Mutating a minibinder against a winged helix-turn-helix protein

The target is a winged helix-turn-helix domain-containing protein from Catenulispora pinistramenti, possibly a single domain of it.

Target sequence: MSLESSNDPRPPAGQRWLVLDDPTVIRAVAHPIRLDLMELMGREGRLTTADAARELGISHGLASHHLRQLAKYGFVEPVEGKDNRERPWRLVFTSQRIQGTDADADLADAADVYERIAAERAVARFIDWQRRRGGWS

Starting binder sequence: QSSRIKRMKSQLKKLIKSLKHILRNQPLNPEEIEKIKKLIKFLKKIIDDIDDDDDDDDGDIIFFNAFDIIIAFDKILSQQ

Modelled complex:
Amino acid sequence: MSLESSNDPRPPAGQRWLVLDDPTVIRAVAHPIRLDLMELMGREGRLTTADAARELGISHGLASHHLRQLAKYGFVEPVEGKDNRERPWRLVFTSQRIQGTDADADLADAADVYERIAAERAVARFIDWQRRRGGWS
Amino acid sequence: QSSRIKRMKSQLKKLIKSLKHILRNQPLNPEEIEKIKKLIKFLKKIIDDIDDDDDDDDGDIIFFNAFDIIIAFDKILSQQ
């Protein structure tokens, strides 16, 4: 899968689109822990493996495994850390686009599953926000 | 219009319905009401954009991605 756009519509200024056109990659990223990691990085900007493990309540090794898989598929990259003890990770993109699904049933099926899971997680986002603000509810 | 686009719109409409259910059936404070209405408005905008793009005849279809929706929700919820 190429992360470089060649014939894609141009994103708005200041945005980088990741084009998803491989059903294997889409299914791989739909993993609960990988979605948790990407959402956390979307909120925090940068995230070390240790921070990810702590925030998600998983082992450092499990967090590292999933971050490396996300990097392998082009979703995250390591960046320079301040003290260079553990390099943080960040998302490669500001948004994702799934492309070319009408003629490819396998791609369309993978996209449907991914989008359904993400929609369910979006509702949960509001509920999580309520709980974090909890002093008023 | 492809069956994929129809399923995407159906997912967005289900999401809107879920948020409207919360709005009608939970005791919400004014900030929570404001935020959930902004989320619903954002989702309606996406559906409108899909309807406009659905009439394009260029052969390359770019679908919305629900992950972008999750990130947008975080931004809307975190605004003061």

All structures and outcomes here come from computational prediction, and none has been confirmed by experiment.

The first design, Q11→E/L28→I/A66→P, ranks lower than the starting binder, which remains the template. Q11, in the binder's first helix, rests against the target's R116, while glutamate finds no steady partner. Position 28 stays peripheral. In the third helix, proline at 66 trades the target's E115 and A118 for I98 and Y114. Either change in contacts could be responsible.

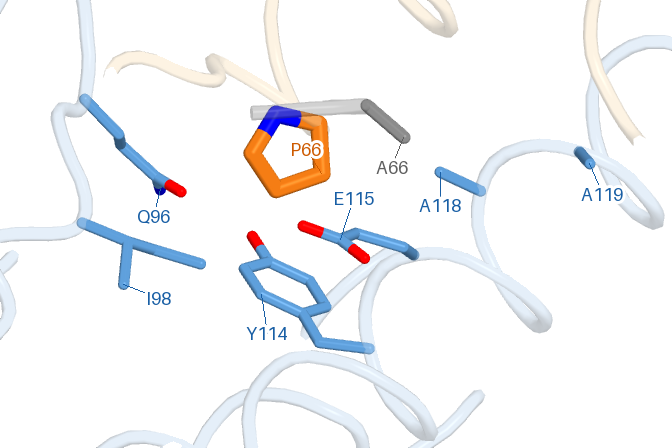
A66→P near target I98, Y114, E115 and A118, with the old side chain gray, the new one orange and target residues blue. Throughout, dashed lines are the polar contacts of just the one model drawn; only those that persist from model to model count as bonds in the text.

With S2→Q/K35→E/D68→E, predicted affinity is far lower, and the binder cannot be placed reliably. In the template, S2 hydrogen-bonds to the target's D102 and K35 lies against its W129. D68 forms a salt bridge with target R97 and a hydrogen bond to the backbone of Q96. Glutamate keeps the charge but may be too long for that arrangement.

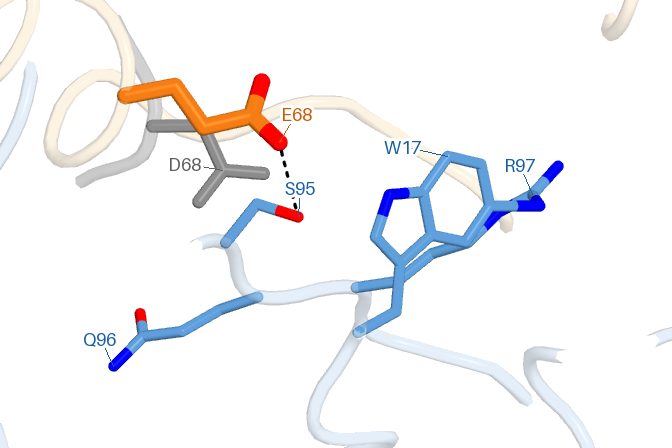
D68→E beside target S95, Q96 and R97.

M8→Y/K35→Q/D74→Q is predicted to impair binding severely, again leaving no trustworthy complex. M8 only grazes the target, but D74, in the third helix, lies against target R43 and pairs with R125. A neutral glutamine cannot form that salt bridge, though the repeated loss of K35 could also matter.

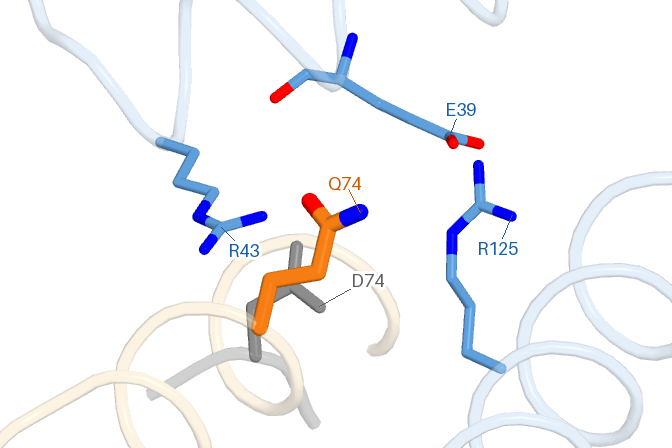
D74→Q with target E39, R43 and R125.

R4→N/F73→I ranks far lower, with no dependable binding mode. The binder's R4 forms salt bridges with the target's D112 and E115, an acidic patch that the short, uncharged asparagine suits less well. F73 contacts target A122, and the two mutations' effects cannot be separated here.

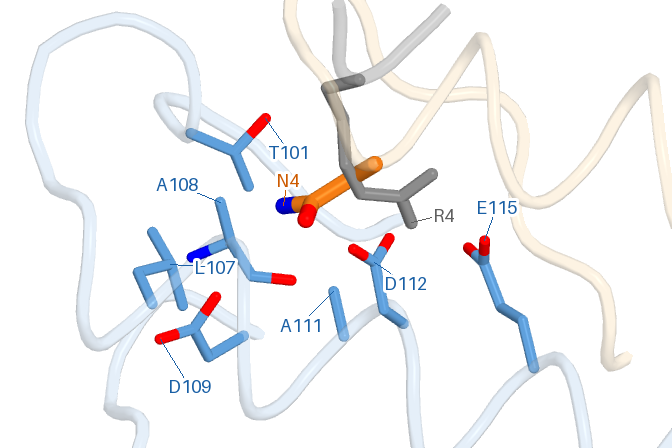
R4→N laid onto the template's pose, near target A108, D112 and E115.

S2→A/A66→I/I69→Q is much inferior by the score, and its placement is uncertain. Alanine cannot make S2's side-chain hydrogen bond, and glutamine puts a polar group where I69 brushes the target's A122. A66 sits against target E115 and A118, where isoleucine may simply not fit.

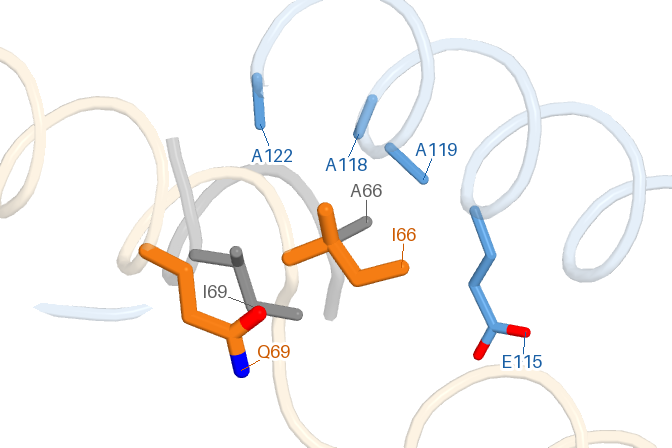
A66→I and I69→Q facing target E115, A118, A119 and A122.

N65→S/S78→F is predicted to improve binding and becomes the template. N65, just before the third helix, hydrogen-bonds to the target's Q96. Serine bonds to Q96 backbone to backbone and adds a hydrogen bond to target E115. At the helix's far end, S78 has no lasting contact, whereas phenylalanine lies against target R125, D128, W129 and R132. An aromatic ring suits tryptophan and the flat faces of arginines, so both mutations may contribute.

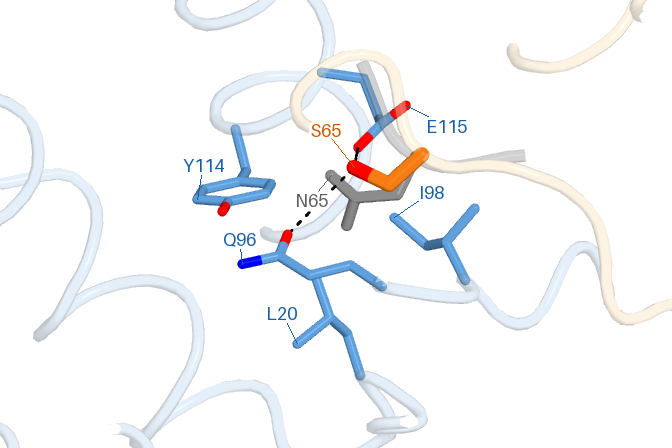
N65→S among target Q96, I98, Y114 and E115.

S2→R/F63→V leaves predicted affinity about the same and is not kept. Serine and arginine alike only skim the target's D102. In the binder's long loop, valine loses F63's packing against target I98 but retains the backbone hydrogen bond to it, suggesting that the ring is dispensable.

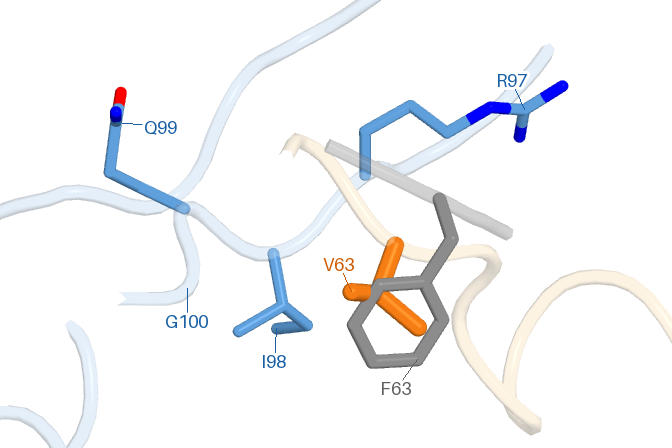
F63→V alongside target R97, I98, Q99 and G100.

F64→L/S65→D/F67→Y ranks far below the template, and no convincing complex emerges. F64 makes only glancing contacts. Aspartate at 65 would bring a negative charge next to the target's E115, serine's hydrogen-bond partner. Tyrosine adds a hydroxyl where F67 nestles among target M38, E39, F93 and Q96. Repulsion and crowding are both plausible.

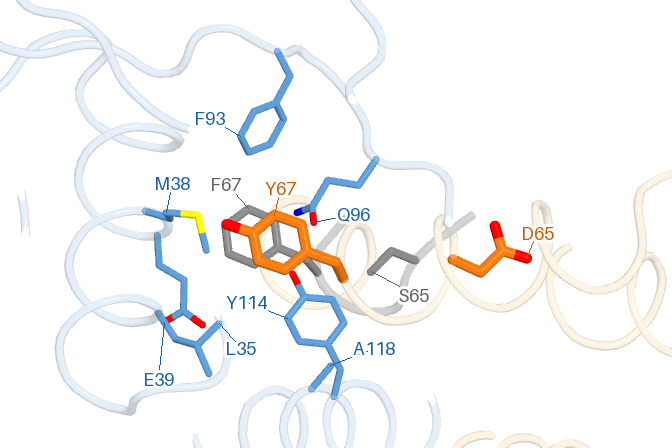
F67→Y and S65→D near target M38, E39, F93 and Q96.

Predicted affinity is lower for E32→P/F67→M/L77→V. Proline in the second helix gives up E32's salt bridge with the target's R133 and meets W136 instead. Methionine loses F67's contacts with target M38 and F93, and the shorter valine keeps target W129 but no longer reaches F126. The cost may be shared among these losses.

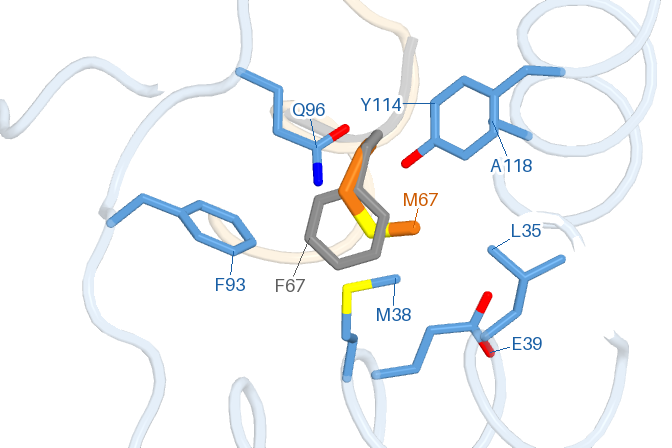
F67→M with target M38, E39, F93 and Q96.

Q11→L/G59→K/I61→A is superior by the score and is carried forward. Q11 scarcely reaches the target's A119, while leucine packs against it, a natural nonpolar pairing. In the loop, position 59 stays marginal, and position 61 loses its backbone bond to target G100. The binder's R4 and R7 also pick up contacts. Leucine is an appealing explanation, but it is not tested alone.

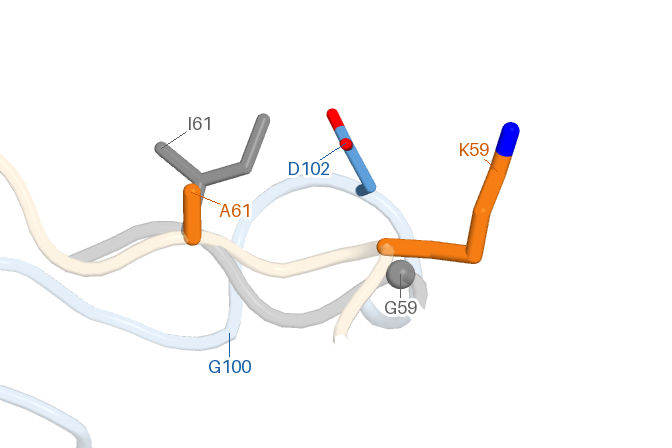
I61→A and G59→K near target G100 and D102.

R7→K/F63→P is predicted to impair binding sharply. Lysine keeps the charge but loses R7's salt bridge with the target's D112 and its packing on R116. At 63, the backbone bond to target I98 disappears. Proline has no amide hydrogen to donate, which makes it an awkward partner for a strand's edge.

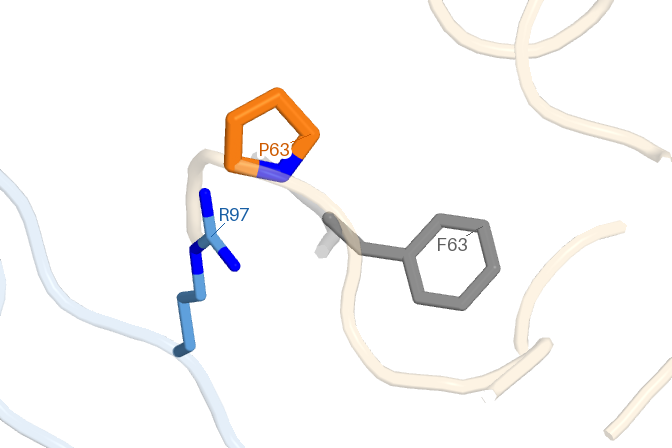
F63→P near target R97, with the old binder laid onto the new pose.

L11→Q/S65→V/D68→G ranks much lower and yields no reliable pose. It reverses the leucine that meets the target's A119, removes the serine hydroxyl near target E115, and deletes the carboxylate that engages target Q96 and R97. Glycine may also loosen the start of the third helix.

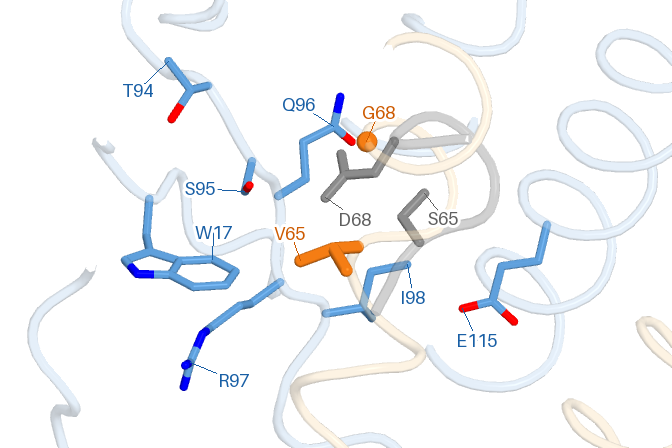
S65→V and D68→G beside target S95, Q96, R97 and E115.

For E32→Q/F63→I, predicted affinity is far lower and the binding mode is unresolved. Glutamine cannot keep E32's salt bridge with the target's R133. Isoleucine resembles the valine tolerated at 63, which casts some suspicion on the lost charge, although the template has changed since then.

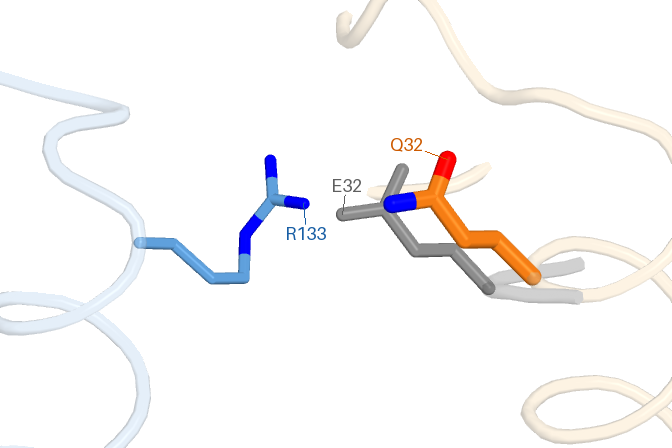
E32→Q laid onto the template's pose, next to target R133.

L19→M/F63→T is inferior by the score. Methionine in the first helix still contacts the target's F126, but the binder's L15 and S18 lose touch with that ring. Threonine at 63 loses the backbone bond to target I98. Since threonine is chemically able to make it, a shift of the loop seems likely.

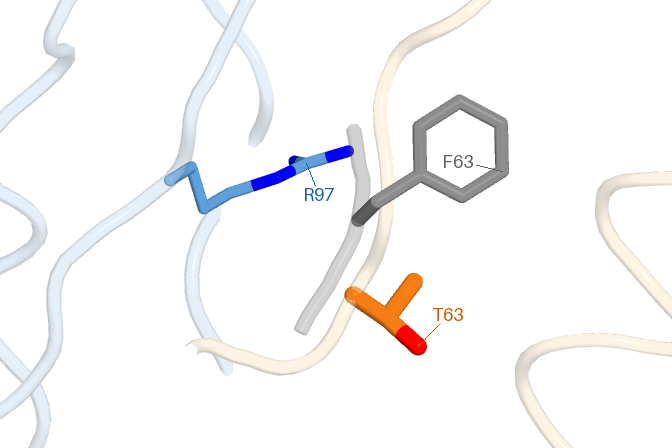
F63→T near target R97, with the old binder laid onto the new pose.

F64→L/I70→L ranks far lower. Leucine at 64 weakens the loop's packing against the target's R97. Leucine at 70 keeps target E39, R121 and A122 and adds R125, while the binder's R4 and R7 lose contacts. These modest changes do not readily explain so large a drop.

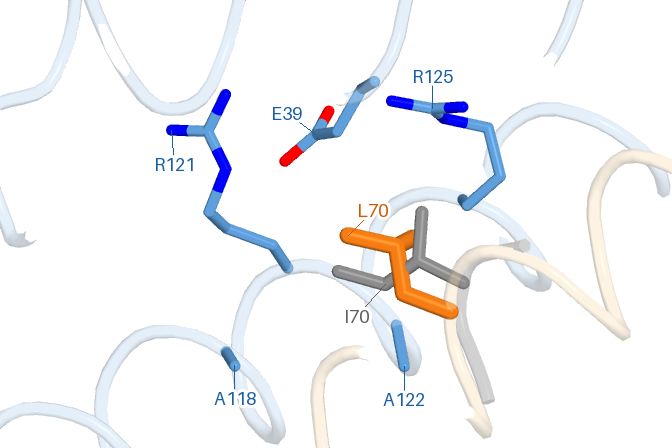
I70→L among target E39, A118, R121, A122 and R125.

L28→Y/D74→G is predicted to impair binding greatly. Tyrosine turns a marginal loop position into one that packs against the target's W129 and R133 and hydrogen-bonds to Q130. Glycine, however, abandons D74's salt bridges with target R43 and R125. Both replacements of D74 accompany large drops, suggesting that its charge matters more than the added contacts.

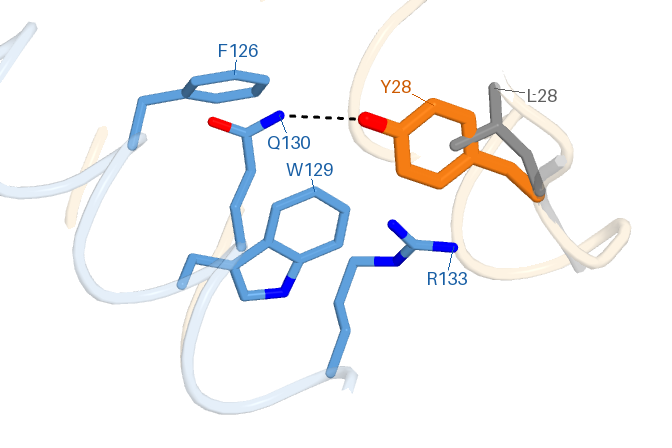
L28→Y near target W129, Q130 and R133, with the old binder laid onto the new pose.

Predicted affinity is higher with F64→P/F73→I, which becomes the template. Proline keeps the contact with the target's R97 and may stiffen the loop between the backbone bonds at 63 and 65. Isoleucine gives up target A122 but retains R125 and F126, while the binder's I70 gains target A118 and its L77 gains F126. The smaller side chain may let the helix settle. F73→I also appeared in the much poorer design with R4→N, which now points toward the loss of R4 there.

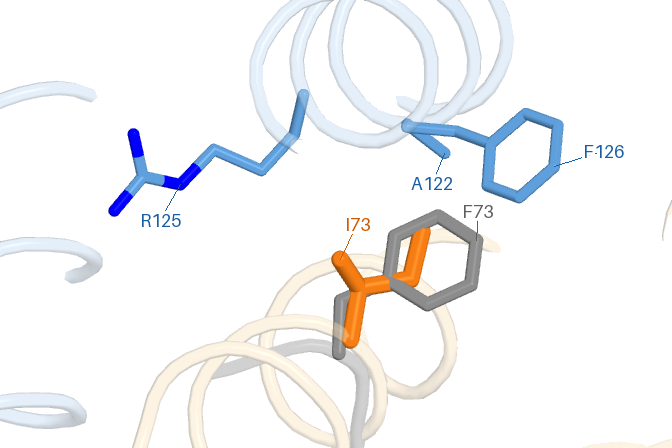
F73→I facing target A122, R125 and F126.

I22→M/I70→V ranks about level with the template and is not adopted. Position 22, in the first helix, moves from the target's Q130 to W129 and R133. Valine at 70 loses target A118 but keeps E39, R121 and A122, so a slightly smaller branched residue appears acceptable.

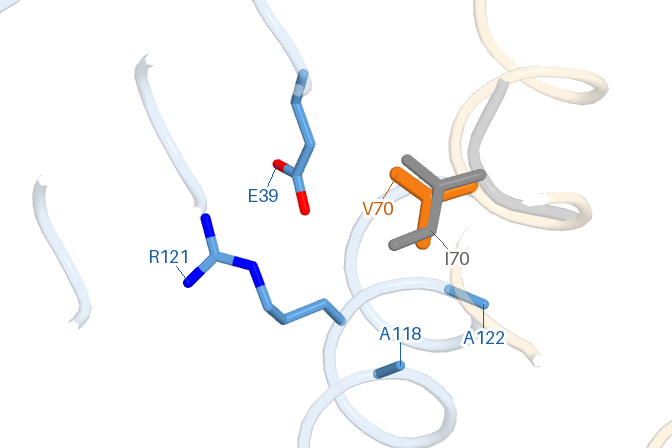
I70→V among target E39, A118, R121 and A122.

I62→E/F63→E/F67→M makes little difference to predicted binding, so the template stands. Glutamate at 62 still lies against the target's R97 and Q99. At 63 it keeps the backbone bond to target I98 and adds a hydrogen bond to T101. Methionine retains only target Q96 from F67's pocket. The new loop chemistry may offset that loss, or the pocket may matter less than its contacts suggest.

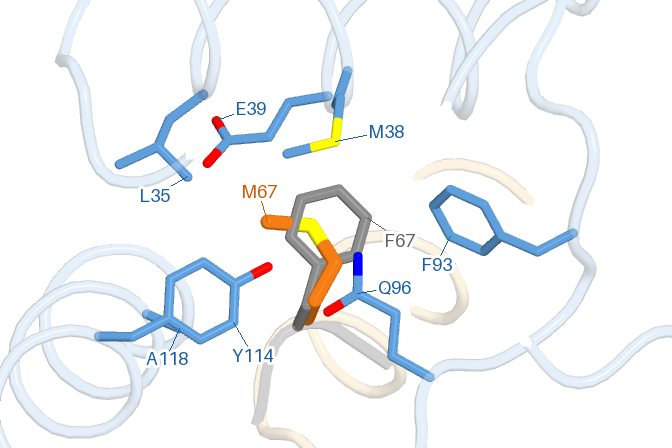
F67→M with target L35, M38, E39, F93 and Q96.

The best design overall carries Q11→L/G59→K/I61→A/F64→P/N65→S/F73→I/S78→F. It ranks far higher than the start, and its interface is predicted with confidence.

Final binder sequence: QSSRIKRMKSLLKKLIKSLKHILRNQPLNPEEIEKIKKLIKFLKKIIDDIDDDDDDDDKDAIFPSAFDIIIAIDKILFQQ

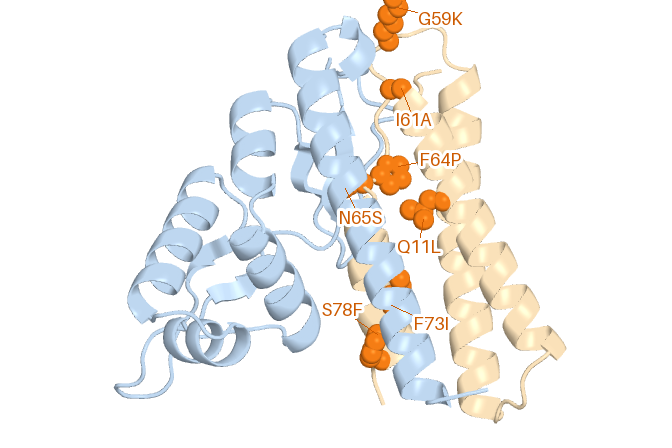
The final complex, with the target pale blue, the binder pale orange and side chains that differ from the start as orange spheres.

The predictions favor a binder that pairs its loop with the target's strand and lays nonpolar side chains along the target helix running through A118 to W129. On the strand side, that means backbone bonds from binder 63 and 65 to target I98 and Q96, proline at 64 and serine at 65. On the helix side, it means a small A66, branched residues at 70 and 73, leucine at 11 against target A119, leucines at 15, 19 and 77 around target F126, and an aromatic at 78 beside target W129. F67 fills the pocket by target M38 and F93, though methionine passes in one setting.

The favored charges complement the target's: binder R4 and R7 by target E115 and D112, D68 at R97, D74 at R43 and R125, and E32 at R133. Designs that replace these charged residues, enlarge 66, put leucine at 64 or break the backbone bond at 63 all rank lower, so such changes are best avoided. Because every design combines mutations, each single-position preference remains an inference.